# Fitting a helical minibinder to a response regulator

How does a small protein cover a surface that mixes hydrophobic side chains with charged loops? Nonpolar groups need closely fitting neighbours, while charges need either water or a suitable partner. The target here, a two-component system response regulator from Leptolyngbyaceae (possibly one domain of it), poses this problem to a 71-residue minibinder. Every structure and outcome below is computed, and none comes from measurement.

Target sequence: MYTVLIIDDDFSIRIATQASIEIVAGWKTLLAASGAEGLTIAQAESPDVILLDVMMPEMDGVTTLRHLRSHPATRSIPVILFTSAIPESDPRVFSELSILGIISKPFDATELVEQMQALLQEKKYSGGQFA

Starting binder: QDFDEFLEALERFREFMEEFRKEQPEELREAIRARRSGRISDGEFIRKLRRLARAFWWLQRLARRIERRAQ

Predicted structure:
Amino acid sequence: MYTVLIIDDDFSIRIATQASIEIVAGWKTLLAASGAEGLTIAQAESPDVILLDVMMPEMDGVTTLRHLRSHPATRSIPVILFTSAIPESDPRVFSELSILGIISKPFDATELVEQMQALLQEKKYSGGQFA
Amino acid sequence: QDFDEFLEALERFREFMEEFRKEQPEELREAIRARRSGRISDGEFIRKLRRLARAFWWLQRLARRIERRAQ
């Protein structure tokens, strides 16, 4: 059982994502509408994983990730990037950013949960906190 | 058992749909207001509409997954 913090500025996508995770996986969710709100909730609630939108206004997902990694309360929380496009596949960039992986939008609810489960299982025993 | 799990999923889905129904009209009205005032571009507005349509599509597919559990 995981608690997932969803950070996404679009209400419609945020709710659809929440519904998918809770109904398909039975996990708990927390919602943030911005990077700043996400940082506050991550510090207060210590979620097991963060699903983080890359393309947000004001504070984008990369900036949000850097802030998460700079704060002691949140630096260890696994982060999955949730994006509309598949970023380039340079593993050094993702190792430097300390992400668990990337899930593309759009997708259906089953694919979201399956990809999240696969990434979380690999992290658990694959040789590193963010491997 | 399986039917109880189906009913629980259906009730959670109903709760999400109710929240979506309550709040989405306000989100759309604010987007329209922002476009009329020039706070967002035509392109930004169209992208918002596409995200709304995609969220409905996701929720519809989730409903079909729940329905299949009843079989």

Each variant is made from the working design, the best one so far, and compared with it. Replacements always refer to the binder.

## 1. A9G + F13I

What happens when two side chains in the binder's first helix shrink?

Result: With A9G + F13I, predicted affinity falls sharply. Binder Phe13 rests against target Ile23, which binder Ala9 only grazes, but the variant has no reliably modelled complex. Glycine may loosen the helix, or isoleucine may fit less well than the ring; the pair cannot separate these causes.

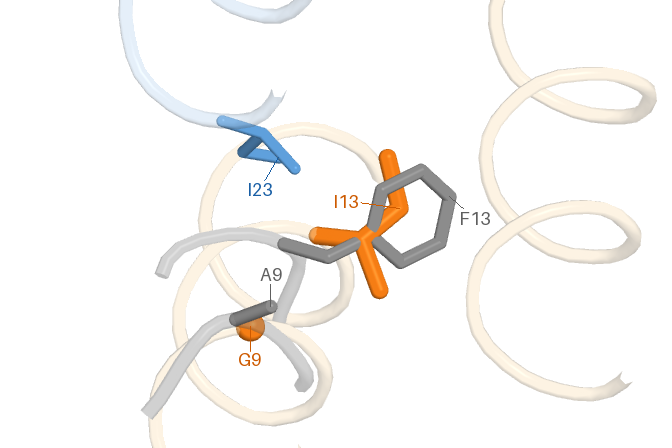
F13I and A9G are shown by target Ile23, with old side chains gray, new ones orange and target residues blue. Here and below, any dashes link polar atoms that lie close in one sampled model; some don't hold up in repeat predictions, and the text doesn't count them.

## 2. F16Y + L59A

What follows from adding a hydroxyl in helix 1 and trimming a leucine in helix 2?

Result: The predicted effect of F16Y + L59A is strongly negative. Binder Phe16 lies against target Gln18, Ala19, Glu22 and Ile23, and binder Leu59 covers target Ala16. The variant cannot be placed with confidence. A buried hydroxyl and a cavity left by alanine are both plausible costs.

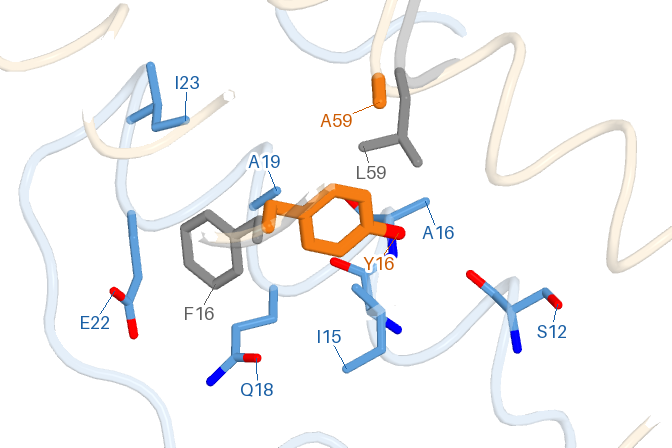
F16Y + L59A is laid onto the earlier pose near target Ala16, Gln18, Ala19, Glu22 and Ile23.

## 3. F16K + E27K

How do two lysines fare along helix 1?

Result: F16K + E27K is expected to reduce affinity greatly. The replacements remove the ring beside target Ala19 and Ile23 and reverse the charge beside target Phe11, leaving no dependable binding geometry. Lysine probably suits the largely nonpolar surroundings of binder position 16 poorly, though either replacement could contribute.

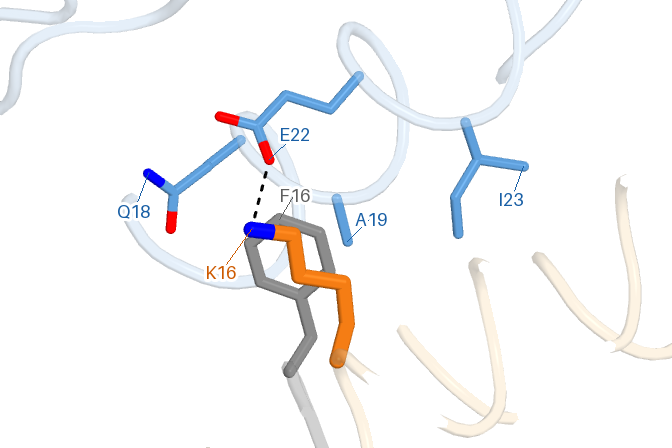
F16K is shown with target Gln18, Ala19, Glu22 and Ile23.

## 4. W58M + L62P

What do methionine and proline do in helix 2?

Result: Predicted affinity decreases steeply with W58M + L62P. Binder Trp58 meets target Ala16, Phe82, Pro106 and Phe107, while binder Leu62 meets target Ala19 and Ile23. The new contacts are uncertain. Proline lacks the backbone amide hydrogen that a helix uses, so it is a chemical suspect, but this pair alone cannot assign blame.

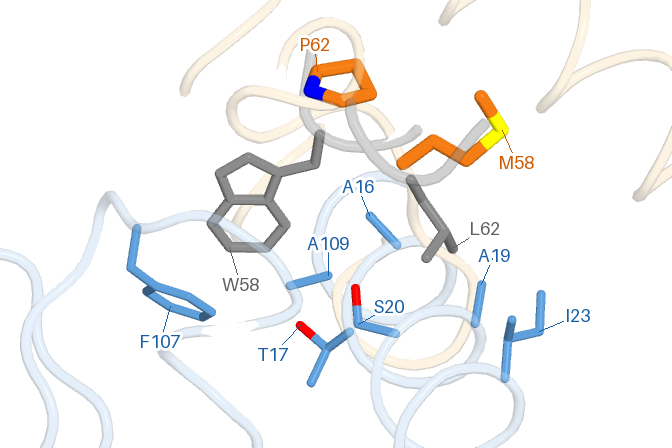
W58M + L62P is overlaid on the earlier pose beside target Ala16, Ala19, Ile23 and Phe107.

## 5. F13W + K48H

What comes of a larger ring at binder position 13 and histidine at 48?

Result: F13W + K48H has a large negative predicted effect. In the working design, Phe13 touches target Ile23, and Lys48 in helix 2 forms a salt bridge with target Asp10. No trustworthy arrangement emerges for the variant. Tryptophan may crowd its site, and the shorter, mostly neutral histidine may fail to sustain the bridge.

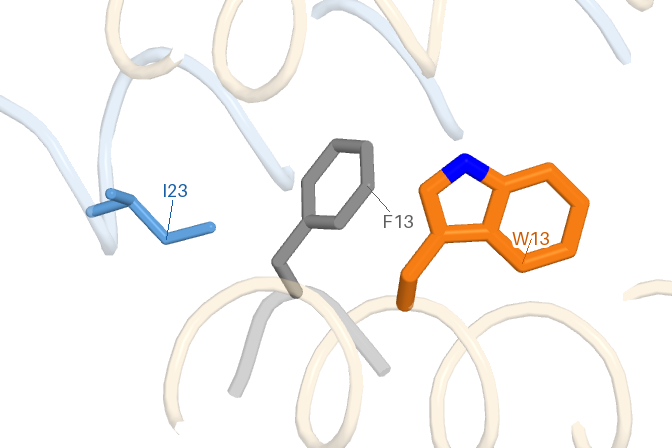
F13W is superimposed on the earlier pose next to target Ile23.

## 6. R12A

How much does the long side chain at binder position 12 matter?

Result: R12A alone makes predicted affinity fall sharply. Binder Arg12, in helix 1, leans on target Ile23, and with alanine the complex is no longer modelled confidently. Arginine has a hydrocarbon stem as well as a charge, so the loss may reflect missing cover for the isoleucine.

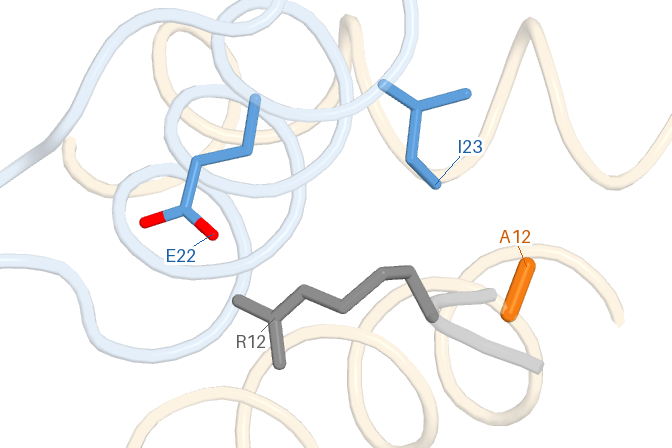
R12A is laid onto the earlier pose with target Glu22 and Ile23.

## 7. E27K

What does the charge reversal at binder position 27 do by itself?

Result: Predicted affinity decreases with E27K. Lysine touches target Phe11 as glutamate does, but elsewhere binder Lys48 loses its salt bridge to target Asp10, which may account for the decline. The milder outcome suggests that F16K adds to the damage in variant 3.

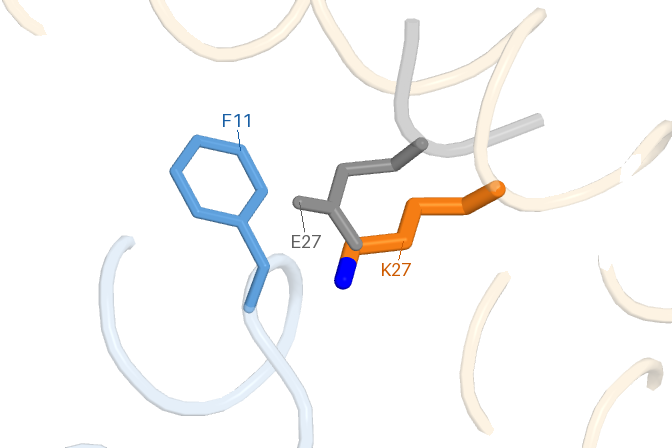
E27K is shown beside target Phe11.

## 8. W58M

What if methionine replaces binder Trp58 with no other change?

Result: Predicted affinity rises with W58M, which enters the working design. Methionine keeps contact with target Ala16 and Phe107 but gives up Phe82 and Pro106, while binder Leu62 gains target Ser20. A slimmer, flexible side chain may let the helix settle more comfortably. This also points to L62P as the problem in variant 4.

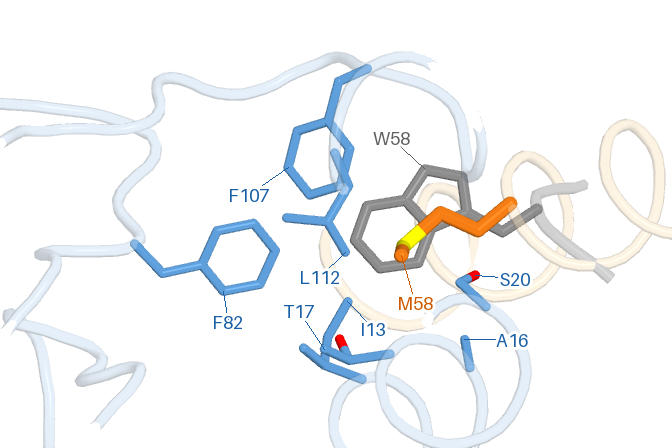
W58M appears among target residues including Ala16, Ser20, Phe82 and Phe107.

## 9. R51T + L52T

How do adjacent threonines in helix 2 affect the design?

Result: R51T + L52T leaves predicted affinity about the same and is not kept. In the working design, Arg51 now bridges to target Asp8, Asp9 and Asp10. Threonine loses those salt bridges but still touches target Asp10 and Ile13, and binder Arg54 loses contact with Ile13. Binder position 52 only brushes target Ser12 either way. The bridges may barely repay the cost of taking their charges from water.

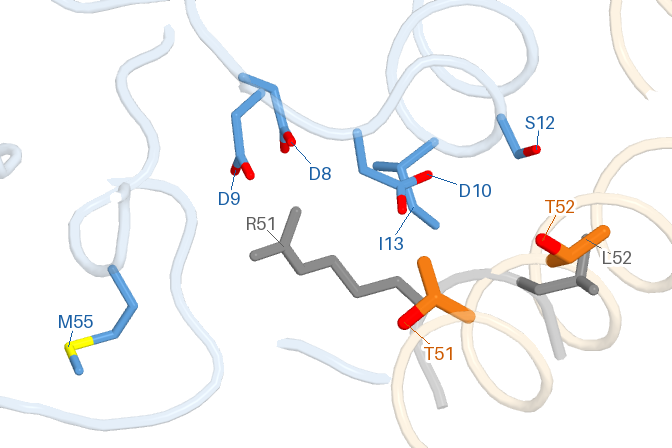
R51T + L52T is shown with target Asp8, Asp9, Asp10, Ser12, Ile13 and Met55.

## 10. R12Y + E23D

What do an aromatic ring and a shorter acid bring to helix 1?

Result: The predicted effect of R12Y + E23D is strongly negative. Binder Arg12 hydrogen-bonds to the backbone of target Glu22 and touches target Ile23, while binder Glu23 lies against target Phe11. The variant's placement is unresolved. Tyrosine may miss the backbone bond, and aspartate may fall short of the ring.

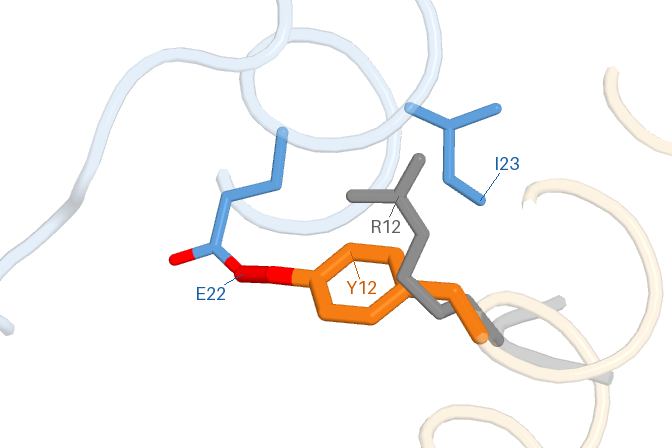
R12Y is drawn beside target Glu22 and Ile23.

## 11. R12W + I66V

What if binder position 12 grows bulkier while position 66, in helix 2, shrinks?

Result: R12W + I66V is expected to reduce affinity greatly. Both original residues touch target Ile23, and the variant gives no credible complex. Every replacement of binder Arg12 so far accompanies a large loss, suggesting that its reach and polar tip matter, although Val66 may share responsibility here.

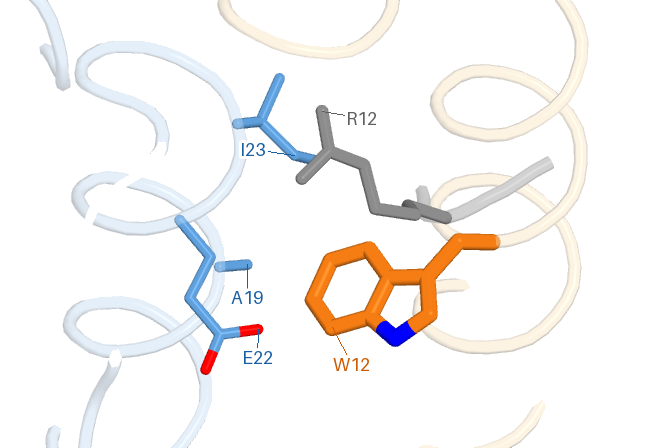
R12W is shown with target Ala19, Glu22 and Ile23.

## 12. Q24L

How does leucine compare with glutamine at position 24 of helix 1?

Result: Predicted affinity is essentially unchanged by Q24L, so the working design stays. A hydrogen bond to target Ser12 gives way to nonpolar contact with target Phe11, and binder Leu62 loses target Ser20. These changes may roughly cancel.

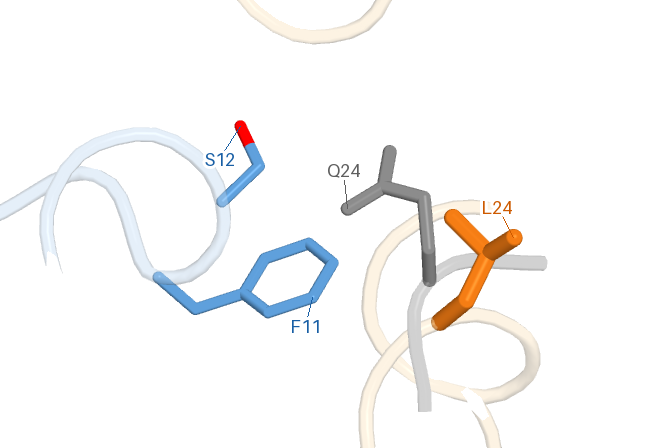
Q24L appears next to target Phe11 and Ser12.

## 13. L59I

Does it matter where the side chain at binder position 59 branches?

Result: Predicted affinity falls steeply with L59I. Binder Leu59 sits against target Ala16, whereas its isomer yields no reliable docked structure. Size and hydrophobicity hardly change, so shape is the likely cause: branching next to the backbone may spoil the fit. The loss with L59A in variant 2 is also consistent with a need for leucine's shape.

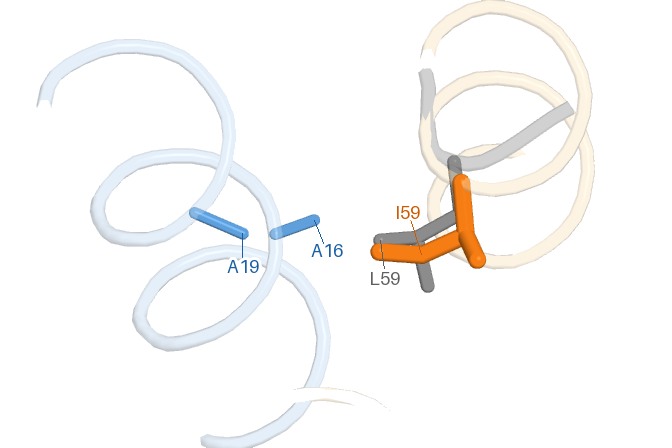
L59I is shown with target Ala16 and Ala19.

## 14. L52T + R65Y

What happens with threonine at position 52 and tyrosine farther along helix 2?

Result: L52T + R65Y is expected to enhance affinity, and both replacements are carried forward. Binder Tyr65 keeps arginine's contact with target Val24 but loses its hydrogen bond to target Thr110. Binder position 52 still only skims target Ser12. An aromatic face may suit the valine better, though neither replacement is tested alone.

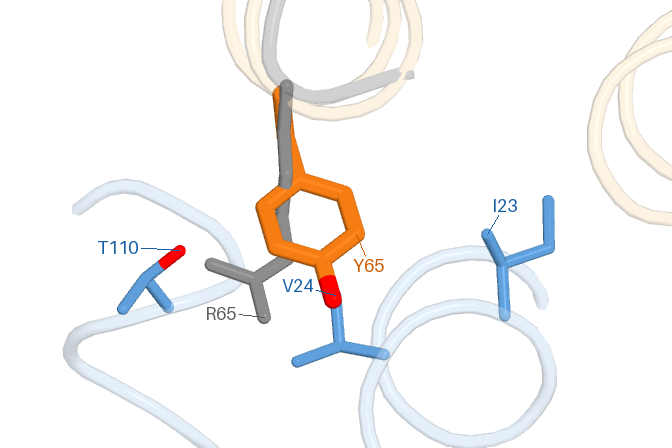
R65Y is drawn with target Ile23, Val24 and Thr110.

## 15. Q24L + R54Q

How does Q24L fare alongside the removal of a positive charge from helix 2?

Result: Predicted affinity increases with Q24L + R54Q, and both join the working design. Binder Arg54 touches target Ile13, Lys105 and Pro106, putting its charge near that of the lysine. Neutral glutamine scarcely reaches these residues. Binder position 24 has only marginal contact with target Phe11 and Ser12, before and after. Since Q24L alone is neutral in variant 12, relief of repulsion is the likelier explanation.

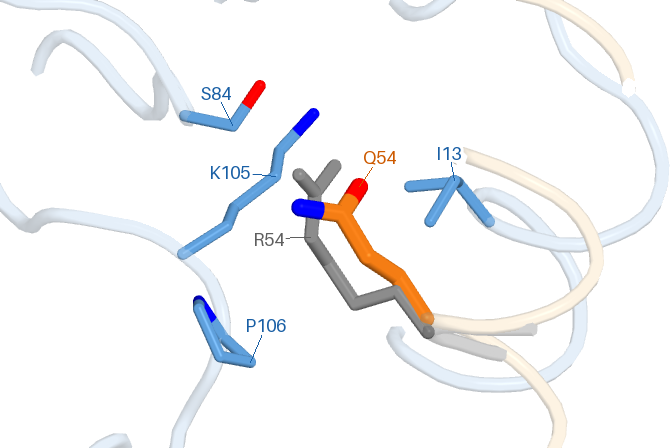
R54Q is shown near target Ile13, Ser84, Lys105 and Pro106.

## 16. E27K

What does E27K do in the present working design?

Result: The predicted effect is about neutral, and E27K is not adopted. Contact with target Phe11 persists, and binder Trp57 and Arg61 gain contact with target Asp108. Unlike in variant 7, binder Lys48 keeps its salt bridge, which may explain why the same replacement behaves differently.

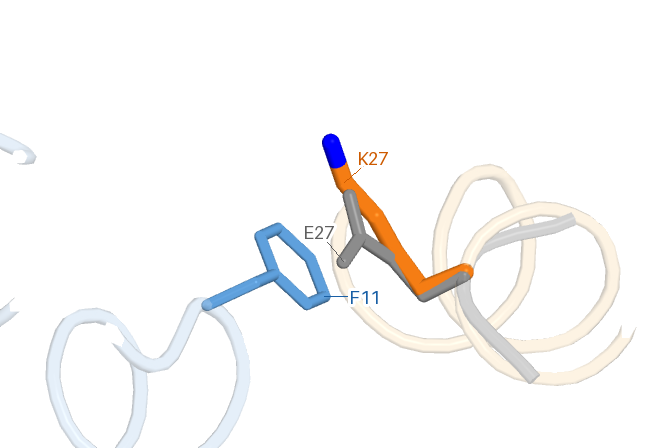
E27K is drawn next to target Phe11.

## 17. E27L + A55F

What follows from adding hydrophobic side chains to both helices?

Result: With E27L + A55F, predicted affinity decreases sharply. Binder Leu27 nearly loses touch with target Phe11. In helix 2, Ala55 contacts target Ser12 and Ile13, whereas phenylalanine contacts Ser12 and Ala16. New contacts appear elsewhere, including binder Met58 with target Ile13, but binder Lys48 loses its bridge to target Asp10 and binder Arg51 leaves target Ile13. The ring may force a rearrangement, although its effect is not isolated.

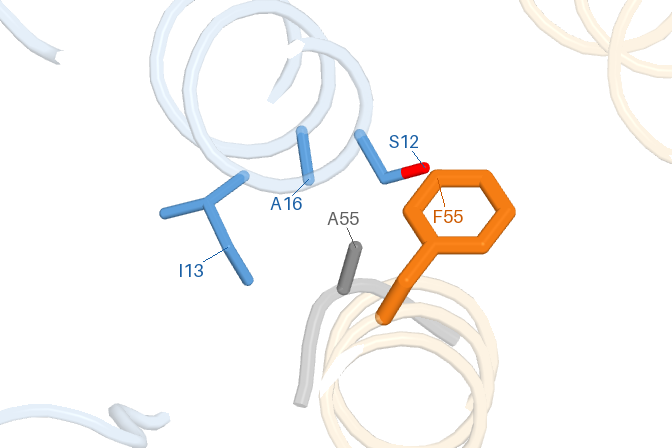
A55F is shown with target Ser12, Ile13 and Ala16.

## 18. A55G

What if binder position 55 has no side chain at all?

Result: Predicted affinity holds roughly steady with A55G, and alanine stays. Glycine makes only faint contact with target Ser12, Ile13 and Ala16, so the packing of alanine's methyl group appears to contribute little.

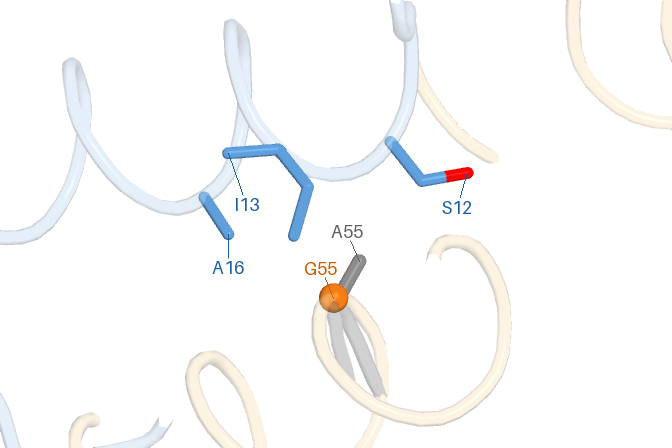
A55G appears beside target Ser12, Ile13 and Ala16.

## 19. A55V

How does valine fare at the same position?

Result: A55V has a negative predicted effect and is not kept. Valine still touches target Ser12 and Ile13. However, binder Leu59 loses target Ala16, even as binder Phe20 gains it and binder Trp57 and Arg61 pack against target Asp108. Together with glycine and phenylalanine, this suggests that position 55 has little room beyond a methyl group.

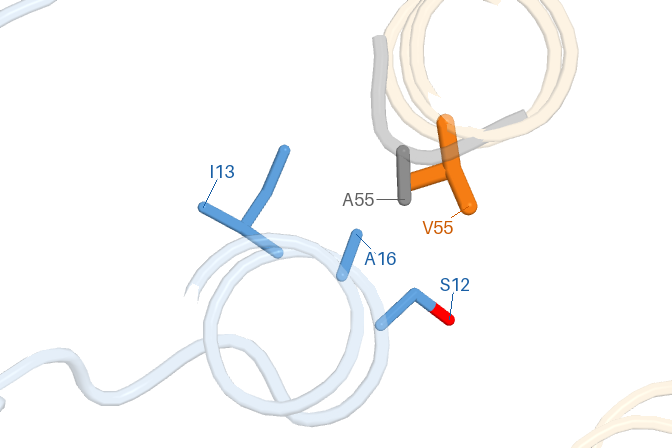
A55V is drawn with target Ser12, Ile13 and Ala16.

## The resulting design

The best design is variant 15, which carries Q24L + L52T + R54Q + W58M + R65Y. Its predicted affinity is far higher than that of the starting binder, and its interface is modelled with confidence.

Final binder: QDFDEFLEALERFREFMEEFRKELPEELREAIRARRSGRISDGEFIRKLRRTAQAFWMLQRLARYIERRAQ

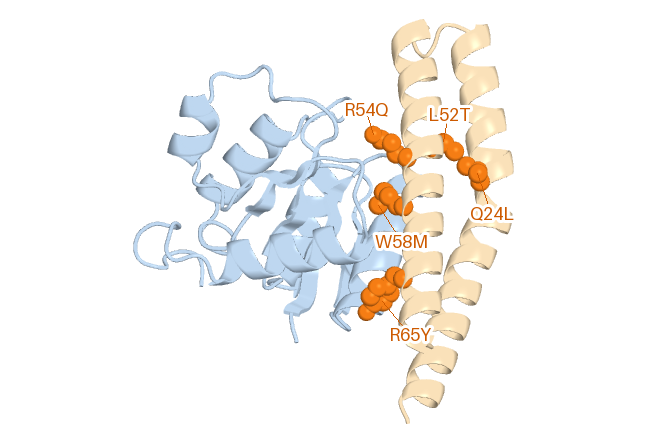
The whole final complex shows the target in pale blue and the binder in pale orange, with side chains that differ from the start as orange spheres.

## What this target wants from a binder

The predictions favor a closely fitted nonpolar face along the target helix that runs from Phe11 to Val24. Binder Phe13, Phe16, Leu62 and Ile66 gather around target Ile23, and binder Phe20 covers target Ser12 and Ile15. Evidence for these positions comes from contacts or paired replacements. Single replacements give firmer support to flexible Met58 and to Leu59, both over target Ala16, and to Arg12, which in the final model touches target Ile23 and pairs with target Glu22.

Around this core, the models favor a small residue at binder position 55 and, less certainly, a neutral one at 54 and tyrosine at 65. They also favor keeping binder Lys48 paired with target Asp10. Binder Arg51 and Arg61 meet target aspartates too, although the former appears replaceable and the latter is untested.

The predictions argue against bulk at binder position 55, isoleucine at 59 and removal of Arg12. Paired replacements further warn against proline in helix 2, a charge at position 16, and a positive side chain at position 54 beside target Lys105.